# Reviewing a minibinder against a Rhabditida RGS domain

The binder covered a helical face of the target, an RGS domain-containing protein from Rhabditida, along with the loops beside it. This surface mixed exposed aromatic and aliphatic side chains with acidic and basic ones.

Target: MVVCCFGHFLKGEFSDENVDFWIECEEFRKMKEGKKSTIQKAHSIYNKYIAEQSPKEVNLDSDTRAATKAALENGAKPNMFSLAQTRIEQLMAKDSYRRFFKIKIIPGSINK

Starting design, an 87-residue helical minibinder: ESIIEVALRRLKEAVANGQPRAAEFPAMVIVRLAKKLDVKEVEEVYREVKSIRRAAEASKSSDKEIEEILDELIEFLEQLLKAKRSQ

Modelled complex:
Amino acid sequence: MVVCCFGHFLKGEFSDENVDFWIECEEFRKMKEGKKSTIQKAHSIYNKYIAEQSPKEVNLDSDTRAATKAALENGAKPNMFSLAQTRIEQLMAKDSYRRFFKIKIIPGSINK
Amino acid sequence: ESIIEVALRRLKEAVANGQPRAAEFPAMVIVRLAKKLDVKEVEEVYREVKSIRRAAEASKSSDKEIEEILDELIEFLEQLLKAKRSQ
Repeated sequence: MVVCCFGHFLKGEFSDENVDFWIECEEFRKMKEGKKSTIQKAHSIYNKYIAEQSPKEVNLDSDTRAATKAALENGAKPNMFSLAQTRIEQLMAKDSYRRFFKIKIIPGSINK
Repeated sequence: ESIIEVALRRLKEAVANGQPRAAEFPAMVIVRLAKKLDVKEVEEVYREVKSIRRAAEASKSSDKEIEEILDELIEFLEQLLKAKRSQ
């Protein structure tokens, strides 16, 4: 039996930005439309997760990224991240996330 | 409704519908958020997930992959509780 290169042990904090993005989008849905604080929060989420080379950039196709940017400029409605959210949910449903889920539950990650 | 309550509701719905792909994401949200909860709050989440697991076992439409996801989440919560209780 060949010792695998541990593809299923490739780990890190990468999956956390997808979950963090989703969580922030759900919080944003509850914010009141039209307020300056809502617009500021929308820009914060975009610049953190969606803008190219952002600090917690999530993996989105260019069409989804462009649609979200347009929605940001069009008043930052509470559902403006819905398309991106759905794409991230679909990404996280793939087998690779399932394998990382099993691996990351191990007690060492809990104590951190 | 808090985000962890949303995740628990979505997990319950995915389990009821026999849709393991729909269950994976809520489970990951629960894992992410539960790490930040106090021991009492984690105990409440644990009881809710255990209730969902019992409902899945009682249902003849339960999917084997769904049962695996729930069992892994339960194991995570049990280990998390052990860690928080020893602090």

All structures and binding outcomes here were predictions, with no measurements behind them. Each trial was built on the current lead, initially the starting design, and compared with it. Substituted positions always belonged to the binder.

## The first helix and the target's A93 region

Trial 1 combined I to H at position 3 with L to Y at position 73. Binder I3 had rested against target I23 and E27, while L73 had grazed target F101. The predicted verdict was a loss, and the starting design stayed. The variant could not be placed reliably on the target, so its contacts were unknown. Both substitutions put polar rings in place of aliphatic side chains, and either could have been responsible.

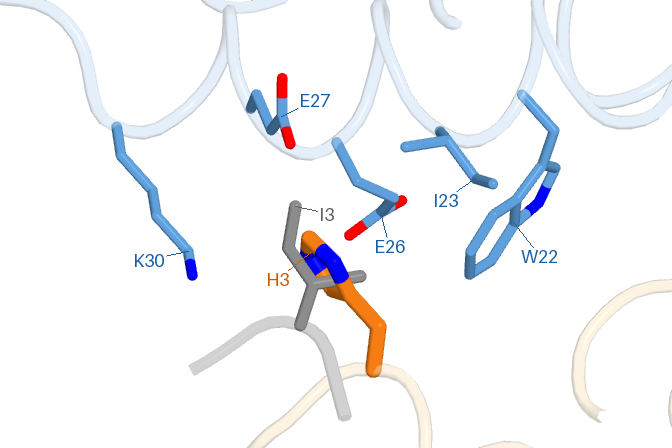
I to H at position 3, with the old side chain in gray, the new one in orange, and target W22, I23, E26, E27 and K30 in blue. The close-ups each come from a single predicted structure, whose polar contacts are dashed; the text goes by what most predictions agree on, which may be fewer bonds.

Trial 2 changed V to A at position 31, in the second helix, where valine had only brushed target F101. The modelled grip was about as tight as before, and the substitution was not kept. Alanine made no consistent contact, while binder M28 picked up target Y97. The valine's light touch had apparently contributed little.

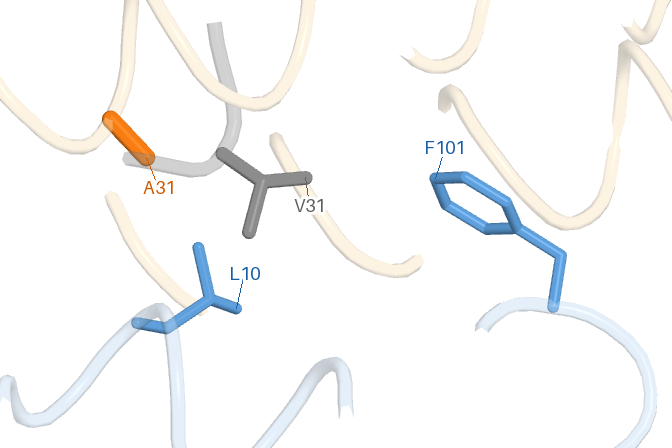
V to A at position 31, with target L10 and F101.

Trial 3 paired R to N at position 21 with A to M at position 22. Binder R21 had hydrogen-bonded to the backbone of target A93, and A22 had lacked a regular partner. Predicted binding strength grew, and this variant became the current lead. The binder settled differently, with N21 against target A93 and M22 just reaching it. Binder M28 gained target M92 and binder E72 gained target K104, while binder F76 left target I105. A closer fit around the small A93 side chain may have helped, but neither substitution was tested alone.

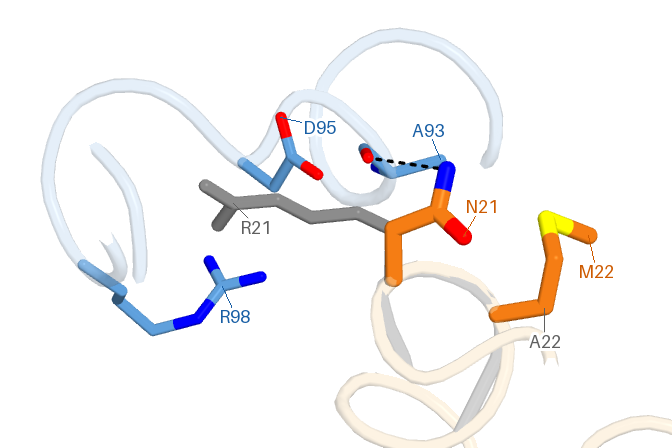
R to N at position 21 and A to M at position 22 near target A93, D95 and R98, with the old binder laid onto the new pose.

## The target's I23 patch and C-terminal tail

Trial 4 changed L to F at position 33, where leucine had lain against target I23. The variant was expected to bind far more weakly than the current lead and was dropped. Phenylalanine found no lasting contact, and the binder moved. Binder M28 and R32 left target V19 for target F100 and the F14 backbone, respectively, and binder N21 lost target A93. The rigid ring probably could not fit where leucine had, disturbing the neighboring contacts too.

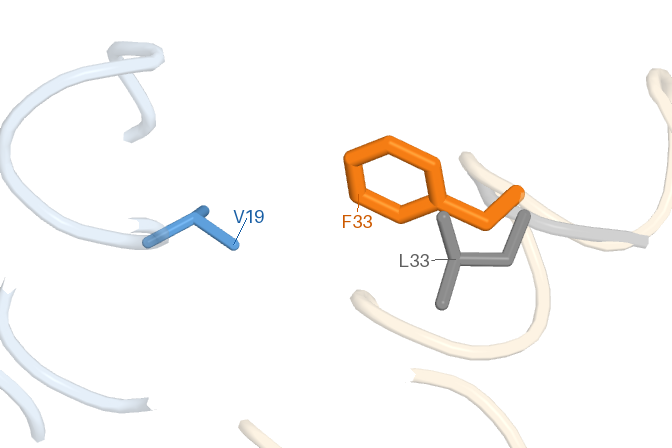
L to F at position 33 with target V19, the old binder superimposed on the new pose.

Trial 5 made V to L at position 31 and Q to I at position 79. In the current lead, V31 had touched target I106, and Q79, in the fourth helix, had hydrogen-bonded to the backbone of target G108. The pair likely lost on predicted binding and was set aside. In an altered pose, L31 met target F101 and I79 met target I110, while binder M28 traded target M92 for F101. The new hydrophobic contacts may not have repaid the rearrangement, though the cost could not be assigned to either substitution.

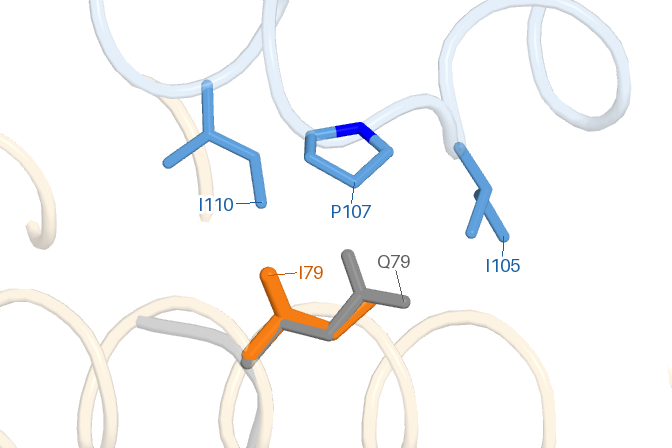
Q to I at position 79 near target I105, P107 and I110, with the old binder overlaid on the new pose.

Trial 6 changed R to H at position 32. Arginine had lain across target V19 and I23 and formed a salt bridge with target D20. The computed verdict was a loss, so arginine stayed. Histidine kept only I23, and the repositioned binder also let go of target K104 and I110. Shorter and mostly uncharged, histidine presumably could not both cover the hydrophobic patch and pair with the acid beyond it.

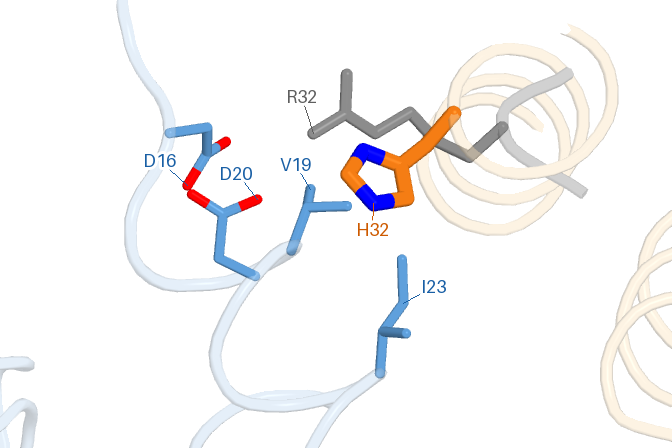
R to H at position 32, with target D16, V19, D20 and I23.

Trial 7 changed Q to R at position 79, the residue that had bonded to the backbone of target G108. The predicted grip was no tighter or looser, and the current lead stood. Arginine had no stable partner, and as the binder moved, its E72 and L80 lost target K104 and I110. These contacts with the target's tail therefore seemed dispensable.

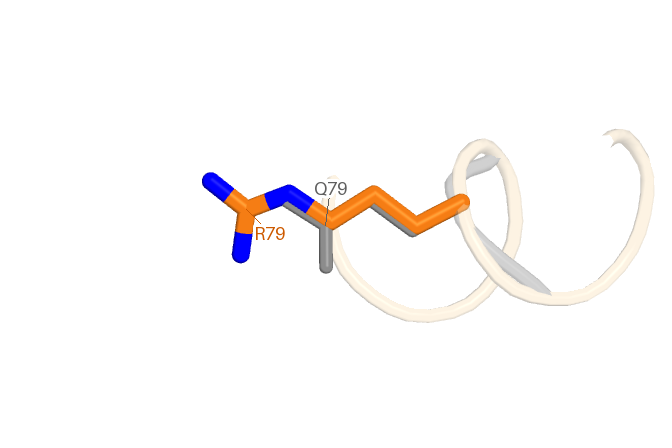
Q to R at position 79, with the old binder laid onto the new pose and no target residue near enough to draw.

## The target's W22 face and neighboring loops

Trial 8 changed P to F at position 26, in the second helix, where proline had made no consistent target contact. Predicted binding strength grew greatly, and the variant became the current lead. F26 lay against target W22. Binder I3 gained target K30, binder N21 hydrogen-bonded to target R99, and binder M22 reached target E89, although binder F25 lost E89 and binder M28 lost target M92. Covering the exposed tryptophan with a large hydrophobic side chain was the likely benefit. Removing a proline may also have steadied the helix.

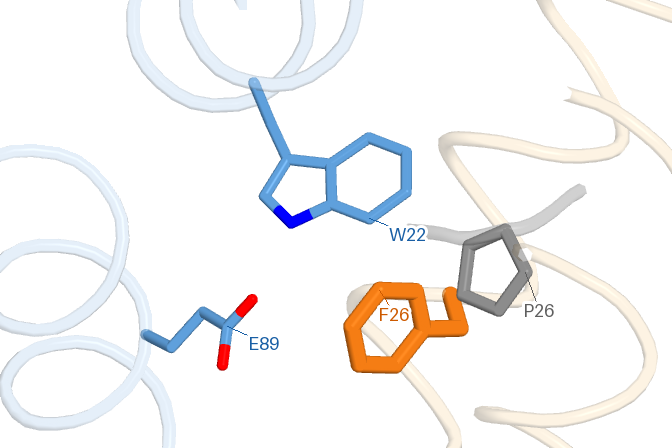
P to F at position 26, with target W22 and E89.

Trial 9 combined S to Y at position 2 with F to A at position 25. Binder S2 had skimmed target K30, while F25 had nestled among target N18, V19, W22 and M92. Weaker binding was expected than for the current lead, and neither substitution was kept. Y2 still only skimmed K30, binder I3 lost that lysine, and binder F26 gained target E89. A25 retained M92 alone. Emptying the space the ring had filled was the more plausible cause, though it was not isolated.

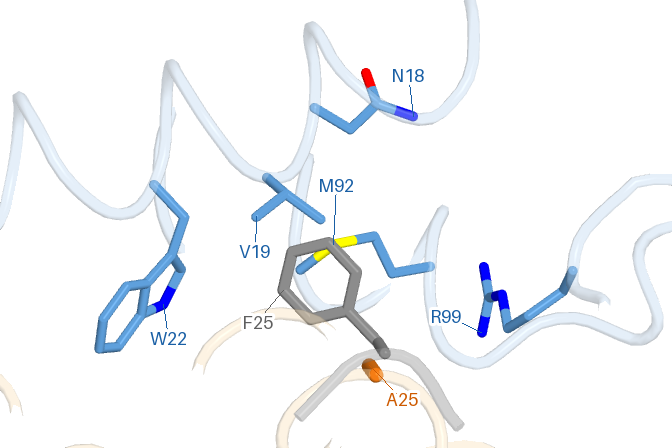
F to A at position 25, with target N18, V19, W22, M92 and R99.

Trial 10 changed L to W at position 80, where leucine had leaned on target I110. It likely tied with the current lead on predicted binding and was not adopted. Tryptophan did not hold onto the target. In the adjusted pose, binder N21 bonded to the backbone of target D95 and binder K36 paired with target E27, while binder E24 lost target S96. The I110 contact again appeared optional.

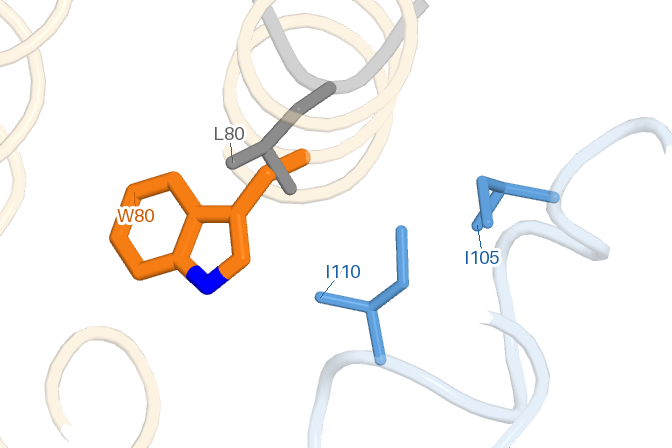
L to W at position 80, with target I105 and I110.

Trial 11 made M to H at position 22 and E to Y at position 24. Binder M22 had touched target E89 and A93, while E24 had hydrogen-bonded to target S96 and rested on target R98. The predicted verdict was a loss, leaving the current lead in place. H22 kept only A93, and Y24 lay against target Y97, R98 and F101. The binder shifted, and its N21 and E65 both lost target R99. Giving up polar contacts and a negative charge beside this basic loop may have outweighed the aromatic packing, but the substitutions' effects were not separated.

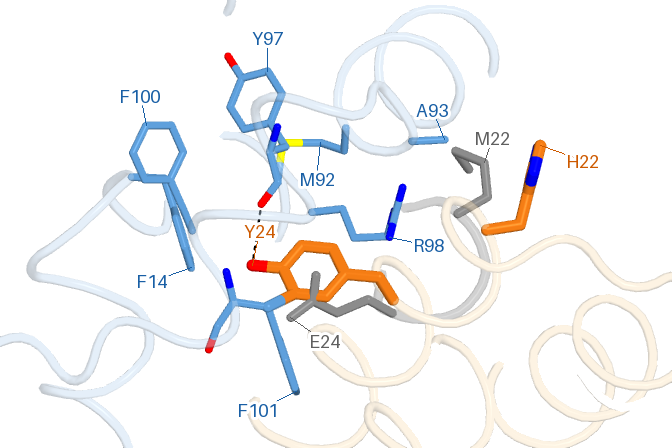
E to Y at position 24 and M to H at position 22, with target residues including M92, A93, Y97, R98 and F101.

Trial 12 changed F to N at position 26, where the ring had covered target W22. The modelled grip was far looser, and phenylalanine stayed. Asparagine made no steady contact. Binder V6 also lost W22, binder I3 lost target K30, and binder N21 lost target R99, though binder E65 gained a salt bridge to target R98. Since this variant also lacked proline, the benefit in trial 8 probably depended on hydrophobic bulk, although asparagine is itself a poor helix former.

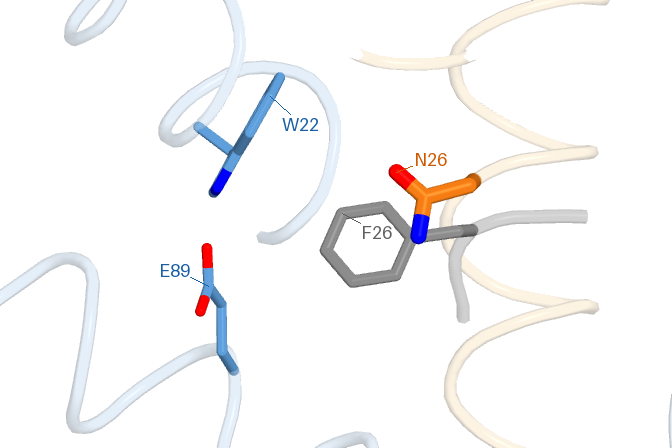
F to N at position 26, with target W22 and E89.

Trial 13 changed E to D at position 65, in the fourth helix, where glutamate had lain along target R99 and formed a salt bridge with it. Predicted binding strength persisted, and the substitution was not carried forward. The shorter aspartate only just reached target R98 and R99, and the hydrogen bonds from binder N21 to target R99 and from binder E24 to target S96 disappeared. Such polar links may have been worth little individually in competition with water.

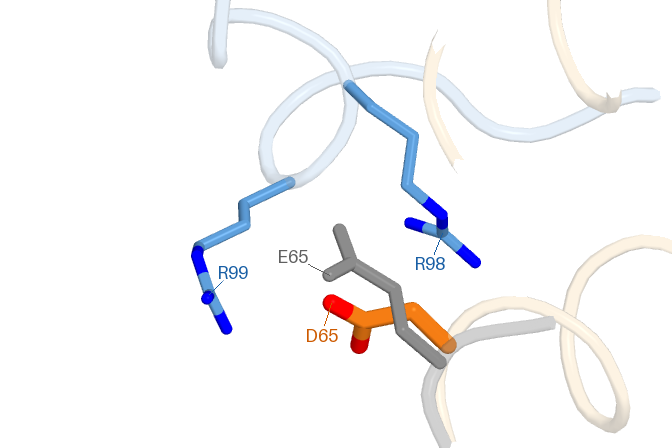
E to D at position 65, with target R98 and R99.

## Along the second helix and out to the chain ends

Trial 14 paired M to Q at position 28 with K to H at position 35. Binder M28 had rested on target V19, and K35 had grazed target I110. The variant was expected to bind about as tightly as the current lead and was not kept. Q28 lightly touched target D16 and V19, H35 settled against target I105 and S109, and binder F76 gained target K104. Binder M22 lost target E89, and binder E24 lost target S96. Gains and losses may have cancelled, or both positions may have mattered little.

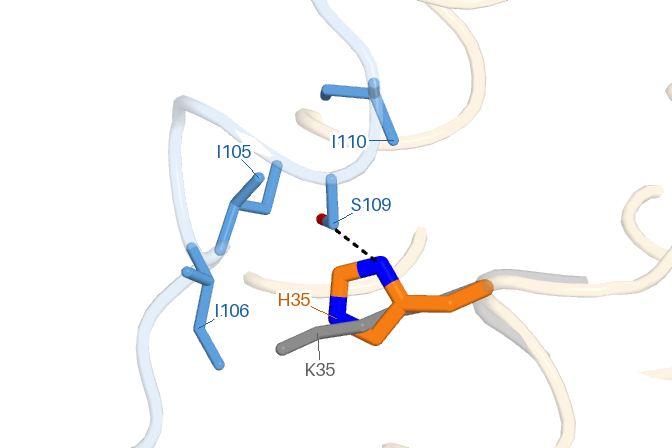
K to H at position 35, with target I105, I106, S109 and I110.

Trial 15 combined F to M at position 26 with Q to A at position 79. Binder F26 had covered target W22, while Q79 had no regular partner in this lead. The pair likely tied on predicted binding, and the current lead stood. M26 still lay against W22, and A79 brushed target P107 and I110. Binder N21, M22 and R32 lost their links to target R99, A93 and D16, respectively. Allowing for the accompanying substitution, this suggested that position 26 needed a sizeable hydrophobic side chain but not necessarily a ring.

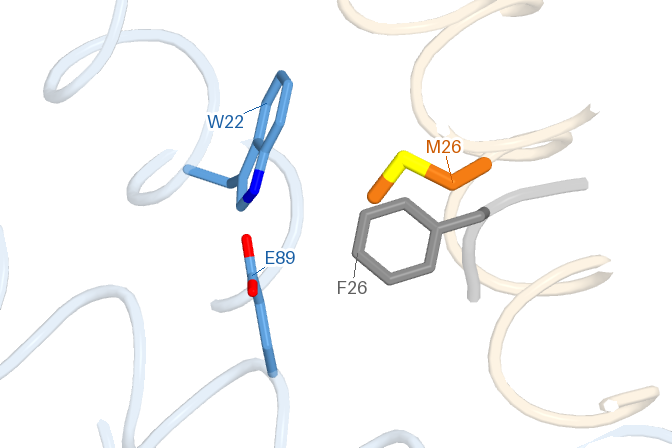
F to M at position 26, with target W22 and E89.

Trial 16 changed E to N at position 1, whose backbone had hydrogen-bonded to target K30. The computed verdict was neutral, and glutamate stayed. Asparagine made the same bond, presumably because a main-chain contact depends little on the side chain.

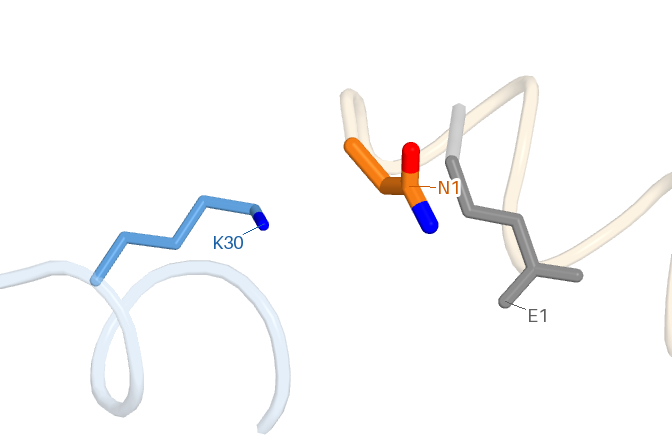
E to N at position 1, with target K30.

## The interface as a whole

The best design came from trial 8 and carried R to N at position 21, A to M at position 22 and P to F at position 26. It was predicted to bind far better than the starting design, with a confidently modelled interface.

Final design: ESIIEVALRRLKEAVANGQPNMAEFFAMVIVRLAKKLDVKEVEEVYREVKSIRRAAEASKSSDKEIEEILDELIEFLEQLLKAKRSQ

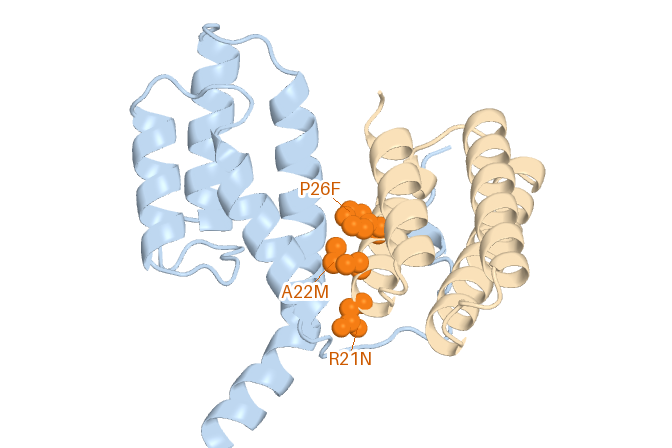
The whole final complex, with the target in pale blue, the binder in pale orange and the side chains that differ from the start as orange spheres.

The predictions favored a second helix that covered target V19, W22 and I23. That meant a large hydrophobic side chain at binder position 26, phenylalanine or apparently methionine, along with leucine at 33 and arginine at 32 to reach target D16 and D20. On the evidence of paired substitutions, they also favored F25 and I3 in the binder, its N21 and M22 beside target A93, and its E24 by the basic loop.

They disfavored proline or asparagine at position 26, phenylalanine at 33 and histidine at 32. Binder positions 1, 65, 79 and 80 each tolerated a substitution without benefit, and new contacts with the target's tail brought no predicted gain in trials 5, 14 or 15. The modelled advantage lay chiefly in a well-fitted hydrophobic cover around target W22.